How does a binder grip a surface that mixes charge, exposed backbone and hydrophobic side chains? This site on the plasmid maintenance system killer protein of Posidoniimonas corsicana sets an acid-rich helix beside strands and loops of mixed character. Any polar group buried there loses its water and needs a new partner.

Target sequence: MEVRHVDSDLEDAERNPEYRGALDRKRLRDFRKVMNVLRQVSNETELLRFRSLNYERLKGKRKHEHSVRTNKQWRLIFEIEKRGGPNNNVLVIKGIEDYH

Starting nanobody (VHH): EVQLVESGGGLVEAGGSLRLSCVASGLTLGSSESAWFRQVPGQEREFVSHIRRGDDYTYYADSVKGRFTISRDNAKNAMYLQMNELKPDDTAVYYCAARRPGSGFLLNKPEGAFWGQGTQVTVSS

Folding the sequences together gives this model.
Amino acid sequence: MEVRHVDSDLEDAERNPEYRGALDRKRLRDFRKVMNVLRQVSNETELLRFRSLNYERLKGKRKHEHSVRTNKQWRLIFEIEKRGGPNNNVLVIKGIEDYH
Amino acid sequence: EVQLVESGGGLVEAGGSLRLSCVASGLTLGSSESAWFRQVPGQEREFVSHIRRGDDYTYYADSVKGRFTISRDNAKNAMYLQMNELKPDDTAVYYCAARRPGSGFLLNKPEGAFWGQGTQVTVSS
């Protein structure tokens, strides 16, 4: 799917091979693996096939937000911007949060 | 020393408008990830709006989308929040926040950010 990052540091972490930010090498690798899957799927429902991602839609006031796990501690939060068909949606990456 | 100073808060009737300002020193906002947050006493700080360094891509919380506009003036080293169609639920202390590139923090917990002291916005019904 097409991806847009809200935060430039997360975009830099995904895309810049010379990244020198706060994510350590292990967490950076985990993040990039998740981002590769997000870019390769045709729509968000395909994320259900990746059980380790634990894809879910949040509830209540956050029902427009979606999450996948990047590791045991963190999850990636995104919204879906619709562009006129299930295979044309854009993932808007909001950020990473600590879900413990 | 980095300082962020908010101004422009006040009392306004519902449906009214306010413009908040944040002036920075010791930090260049044009090269920083910058955001507005707000806080009601007894609650955690809530994300309001974000403006990216460089390309100025803007992002808004759902509760303010279409009503609030974030902007930056690099010549004045300032950022702004134009708040239109204000509601009583918008009553809060508003904080500007900024961080240097590569400080790498969680969106909902912006560790390593510099914060202003806040400006009170009160919206009467």

The structures here are computed, so read every effect on binding as a prediction rather than a measurement. Numbering is sequential along each chain, without an antibody scheme.

At the start, binder R52, R53 and R99 form salt bridges with the target's acidic stretch of D7, D9 and E11. Binder H50 and Y59 rest against target V6, while the CDR3 loop runs past target K94 to E97. Each design is compared with the working design, the best so far.

## Design 1

Q: What follows from L to G at position 107 and N to L at position 108, both in CDR3?

A: The prediction is about level, and neither is kept. G107 gives up the leucine's packing on target K94 and G95, and position 108 only grazes the target either way. The contacts do not explain why the lost packing costs so little.

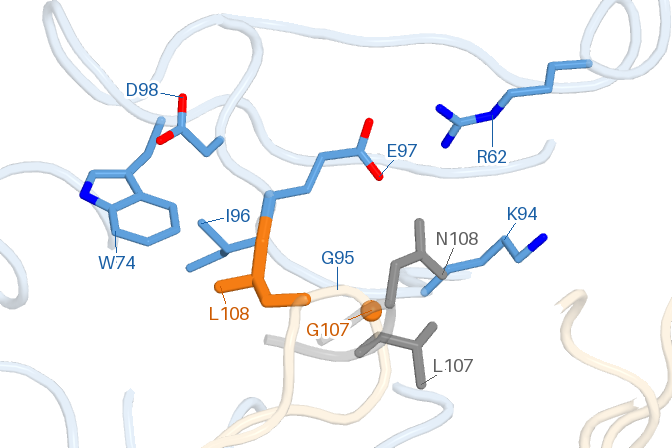
L to G at position 107 and N to L at position 108 near target K94, G95 and E97, with old side chains gray, new ones orange and target residues blue. Only one of the repeated predictions is pictured each time, with dashes for its possible hydrogen bonds; the discussion ignores those that don't recur across predictions.

## Design 2

Q: What about L to N at position 106, in the same loop?

A: It brings a large predicted gain and becomes the working design. Leucine lies against target I96 and E97, asparagine against I96 alone. Elsewhere, binder S103 gains a backbone hydrogen bond to target D9, and binder F105 meets target R27. A smaller, polar residue may let the loop settle better.

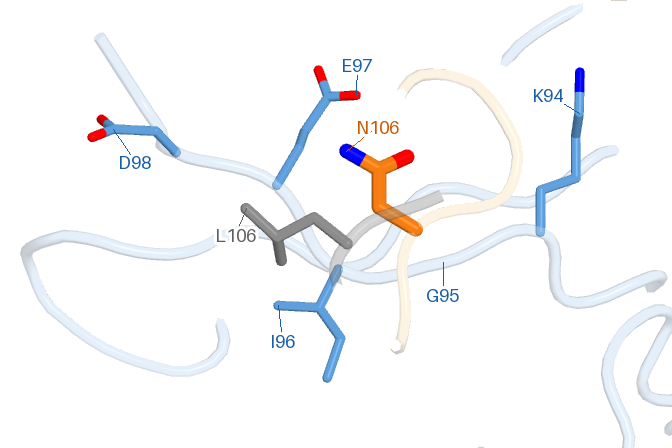
L to N at position 106, beside target I96 and E97.

## Design 3

Q: How does CDR3 respond to N to R at position 108 with E to K at position 111?

A: The score hardly moves, so the working design stands. R108 trades a hydrogen bond to target E65 for a salt bridge with E97, but also presses against the target's positive R62. Attraction and repulsion may cancel. Position 111 makes no lasting contact in either form.

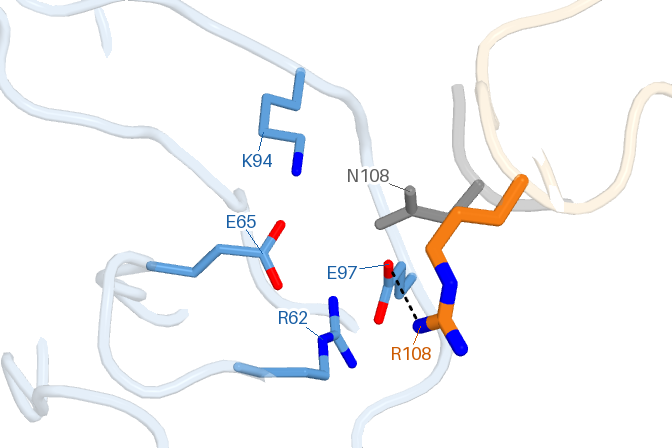
N to R at position 108, among target R62, E65 and E97.

## Design 4

Q: What happens with Y to I at position 57, in CDR2, and N to H at position 106?

A: The pair comes out far behind in the prediction and is dropped. I57 loses the tyrosine's packing on target R4 and V6. H106 reaches target W74 and hydrogen-bonds to the I96 backbone, yet binder Y59 and G102 lose bonds to target E79 and A22, respectively. Either substitution could be responsible.

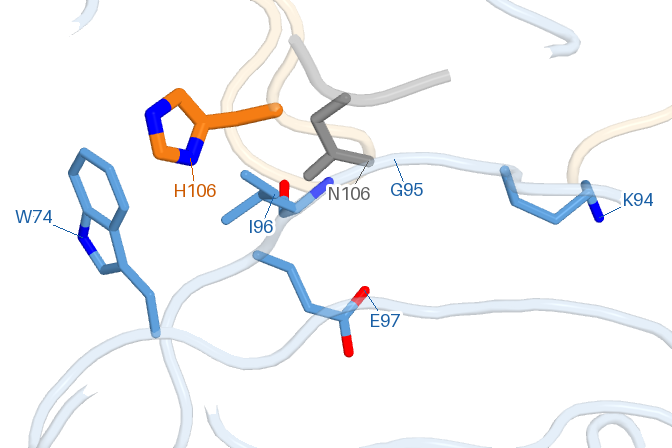
N to H at position 106, near target W74 and I96.

## Design 5

Q: What does a charge reversal in CDR3, R to E at position 99, do?

A: This is expected to be a much weaker binder, so R99 stays. Arginine forms salt bridges with target D7 and D9, where glutamate would probably be repelled. The new complex cannot be modeled reliably, leaving its contacts unknown.

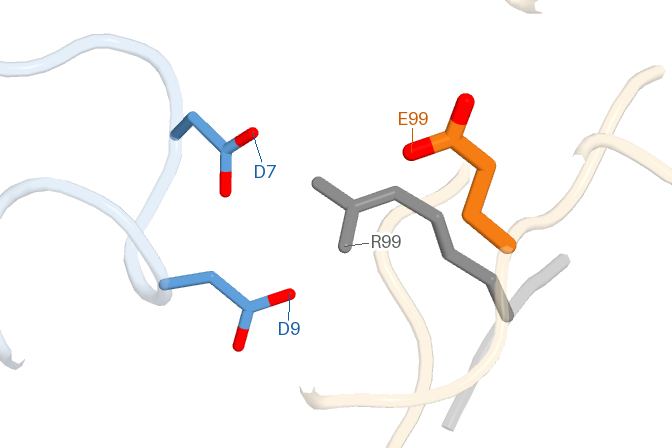
R to E at position 99, with target D7 and D9.

## Design 6

Q: How do S to D at position 103 and G to D at position 104 fare in CDR3?

A: They give a predicted loss and are discarded. Position 103 loses its backbone hydrogen bond to target D9, and D104 merely brushes target D7 and D9. Added negative charge plausibly suits this acidic patch poorly, though losing glycine may also matter.

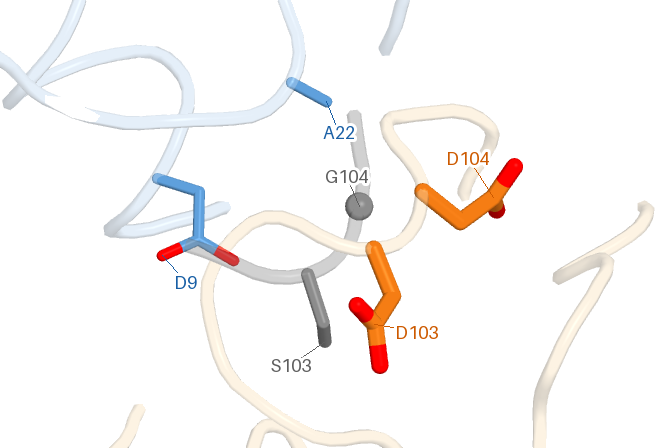
S to D at position 103 and G to D at position 104, near target D9 and A22.

## Design 7

Q: What comes of a larger ring, Y to W at position 57?

A: The two roughly tie in the prediction, and Y57 remains. Both rings lie against target R4 and V6, so the extra area seems to add little.

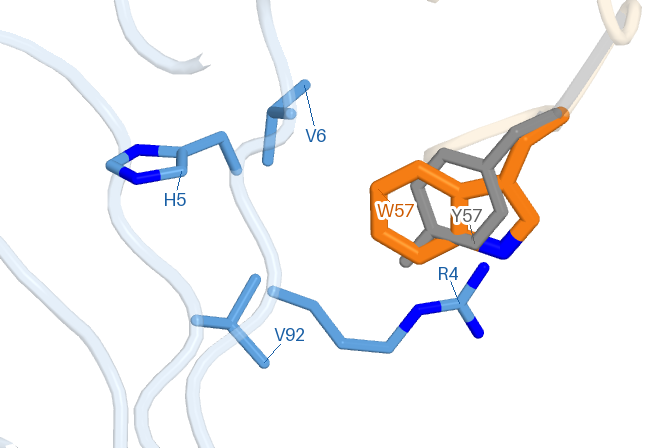
Y to W at position 57, beside target R4 and V6.

## Design 8

Q: What about S to A at position 103 with L to V at position 107?

A: This design is superior by the score, and both substitutions carry forward. V107 keeps the packing on target V6 and K94 and the backbone bond to K94, and adds contact with D7. Binder E33 and H50 also close on that aspartate, while A103 loses the backbone bond to target D9. The shorter valine may allow a closer fit, but its effect is not isolated.

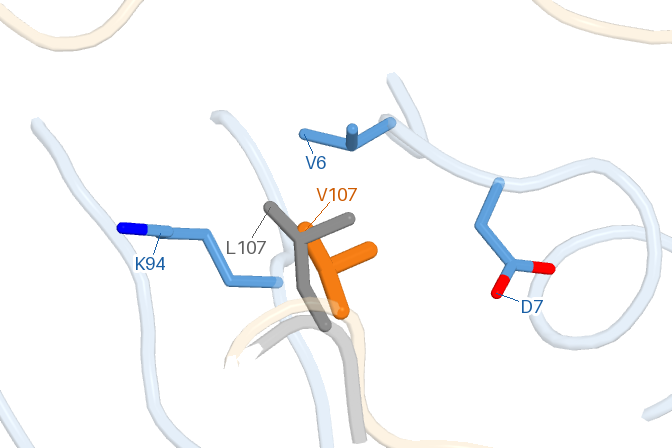
L to V at position 107, among target V6, D7 and K94.

## Design 9

Q: How does F to W at position 105, in CDR3, turn out?

A: It comes out behind in the prediction and is set aside. Tryptophan retains the packing on target A22, L23 and I96, reaches L10 and adds a hydrogen bond to the I96 backbone. Binder R52 and Y59 lose some packing elsewhere, but the contacts offer no clear explanation.

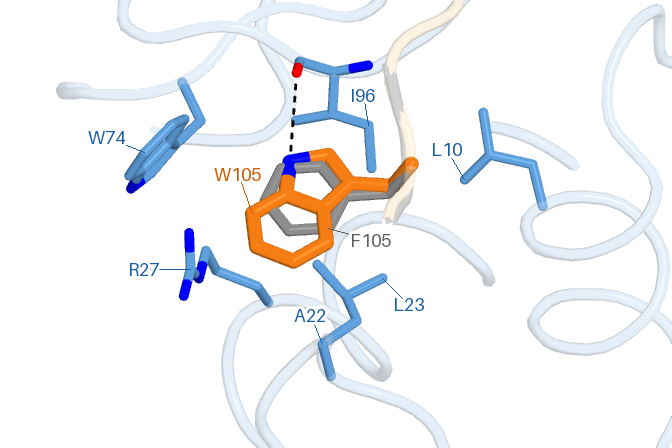
F to W at position 105, among target L10, A22, L23 and I96.

## Design 10

Q: What follows from G to L at position 102 and V to L at position 107, both in CDR3?

A: The predicted loss is large, and neither is kept. L102 preserves the backbone bonds to target D9 and A22, but binder positions 33, 50, 52 and 107 all lose packing on target D7. Added bulk at either position may hold the binder away from that residue.

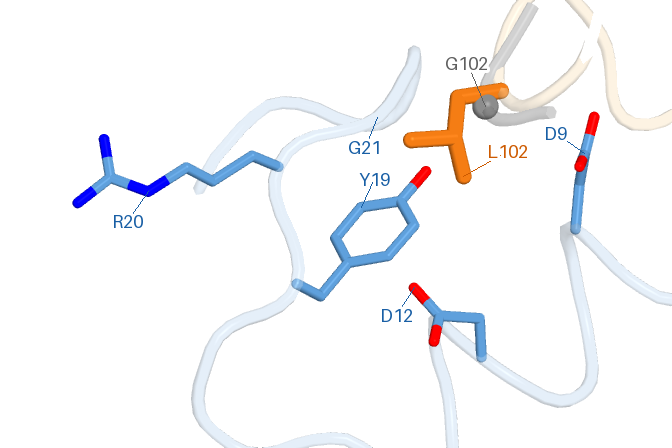
G to L at position 102, near target D9, D12 and Y19.

## Design 11

Q: What happens with R to H at position 99 and F to L at position 105?

A: The pair is expected to make a stronger binder and enters the working design. H99 replaces salt bridges to target D7 and D9 with a hydrogen bond to D7. L105 stops packing on target I96 but keeps the backbone bond to it and the contact with A22 and L23. Binder G104 gains a backbone bond to target D9, so fit may outweigh charge here.

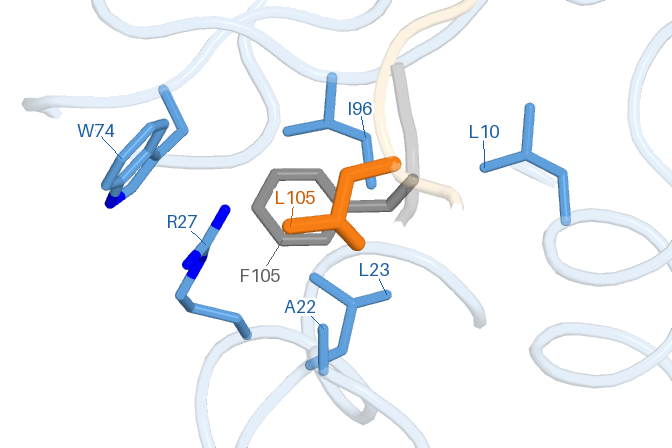
F to L at position 105, among target A22, L23 and I96.

## Design 12

Q: What if earlier residues return, with A to S at position 103 and L to F at position 105?

A: The prediction is essentially unchanged, and A103 and L105 stay. Position 103 now bonds through its backbone to target D9 either way, and position 105 keeps target A22, L23 and I96. This hints that H99 drives the previous gain, without proving it.

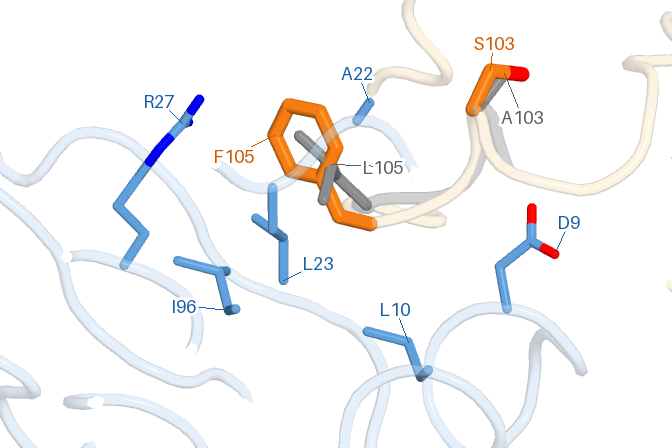
L to F at position 105 and A to S at position 103, near target D9, A22, L23 and I96.

## Design 13

Q: How does H to Y at position 99 compare?

A: Tyrosine is inferior by the score, so H99 remains. It still hydrogen-bonds to target D7 and also packs there, but binder H50 loses its contact with that residue and its bond to the target's V6 backbone. The larger ring may displace H50.

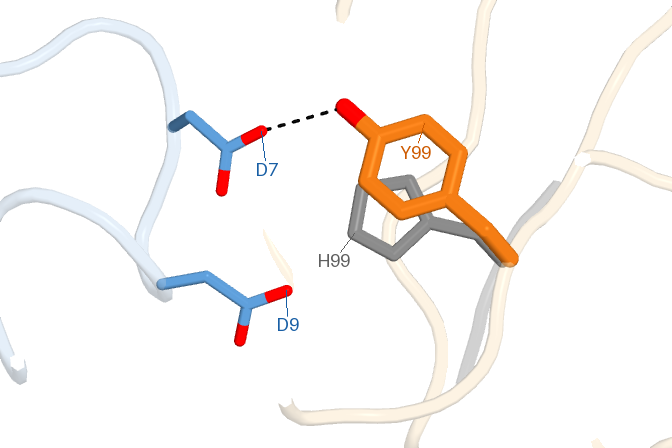
H to Y at position 99, beside target D7 and D9.

## Design 14

Q: And H to F at position 99 with N to L at position 108?

A: A large predicted loss rules out the pair. F99 has no stable target contact, and L108 exchanges hydrogen bonds to target E65 and K94 for packing on K94. Neither new side chain can hydrogen-bond, which probably leaves these charged groups less well satisfied.

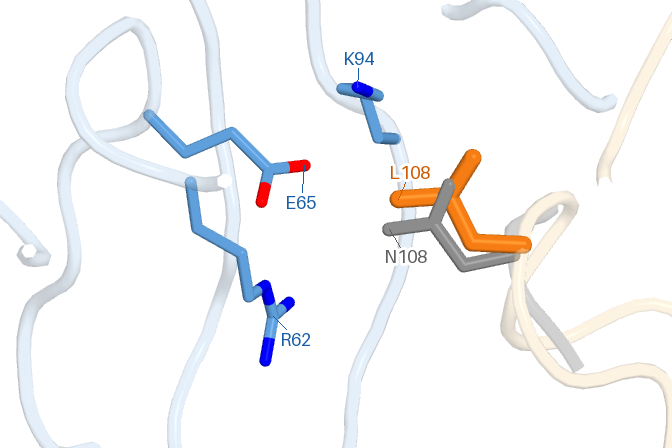
N to L at position 108, near target R62, E65 and K94.

## Design 15

Q: What does a single methyl group do, in G to A at position 104?

A: The design is expected to bind more weakly, and glycine stays. A104 loses the backbone bond to target D9, and binder N108 loses its bond to target K94. Glycine may permit a loop shape that a side chain hinders, consistent with design 6.

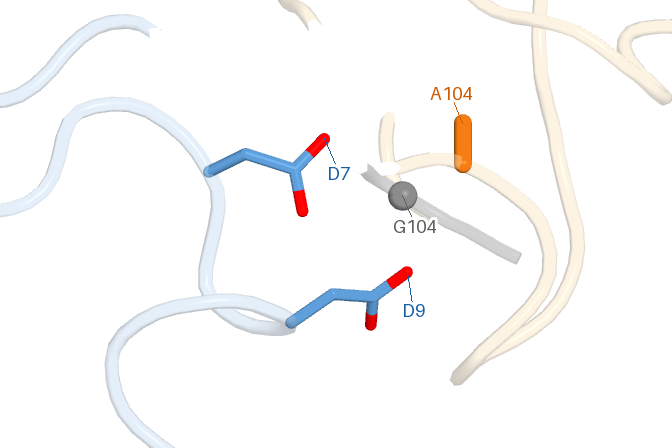
G to A at position 104, beside target D7 and D9.

## Design 16

Q: How do G to H at position 102 and L to I at position 105 fare?

A: They fall behind in the prediction and are not adopted. Both positions keep their contacts, and H102 adds a hydrogen bond to target D12, so the contacts do not account for the loss. Loop strain is one possibility.

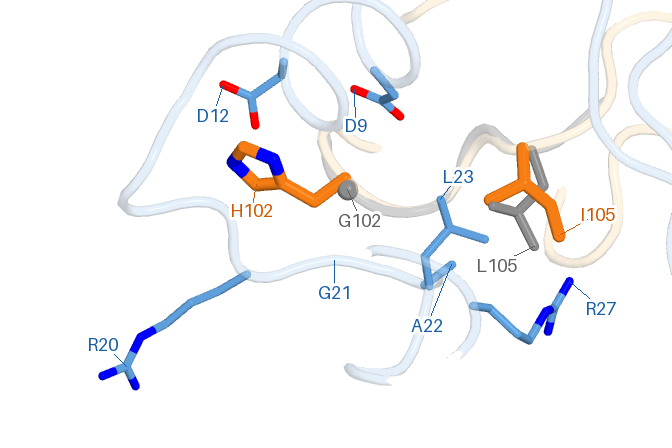
L to I at position 105 and G to H at position 102, near target D9, D12, A22 and L23.

## Design 17

Q: What comes of Y to S at position 57 with G to R at position 102?

A: The result is far inferior by the score, and the working design stands. R102 adds a salt bridge with target D12, packing on Y19 and a bond to the R20 backbone, while S57 loses contact with target R4. Losing the ring, the glycine or both apparently outweighs those additions.

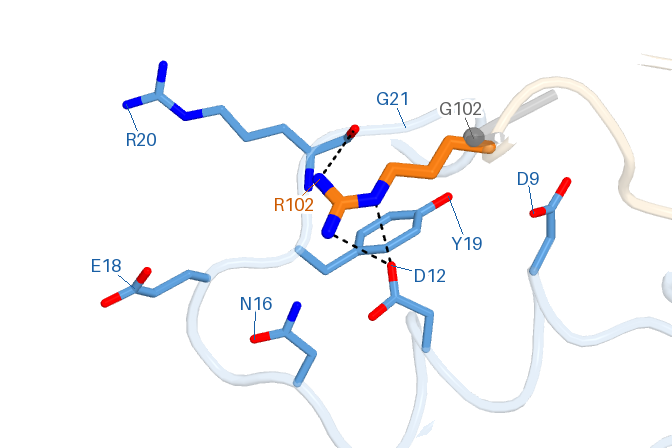
G to R at position 102, near target D12, Y19 and R20.

## What the target wants

The best design overall is design 11, far ahead of the start in the prediction and with a confidently modeled interface. It carries R to H at position 99, S to A at position 103, F to L at position 105, L to N at position 106 and L to V at position 107.

Final sequence: EVQLVESGGGLVEAGGSLRLSCVASGLTLGSSESAWFRQVPGQEREFVSHIRRGDDYTYYADSVKGRFTISRDNAKNAMYLQMNELKPDDTAVYYCAAHRPGAGLNVNKPEGAFWGQGTQVTVSS

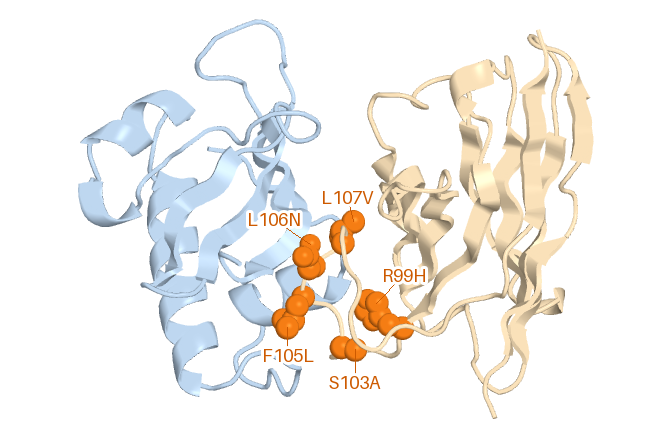
The final complex, with the target pale blue, the binder pale orange and side chains that differ from the start as orange spheres.

The predictions favor polar partners for the target's acidic stretch: binder H99 for D7, R53 for D9 and R52 for E11. Binder E33 holds target S8, and binder H50 and Y59 cover target V6. Of these binder positions, only 99 is tested by substitution.

Much of CDR3 binds through its backbone, to target D9, A22, K94 and I96. The favored loop has glycine at 102 and 104, alanine or serine at 103, leucine or phenylalanine at 105, asparagine at 106, compact valine at 107 and a hydrogen-bonding side chain at 108. In CDR2, an aromatic ring suits position 57. Several of these preferences rest on paired substitutions.

The predictions disfavor new acids near target D7 and D9, tyrosine or phenylalanine at binder position 99, tryptophan at 105 and replacement of the loop's glycines at 102 and 104, even when the change adds contacts.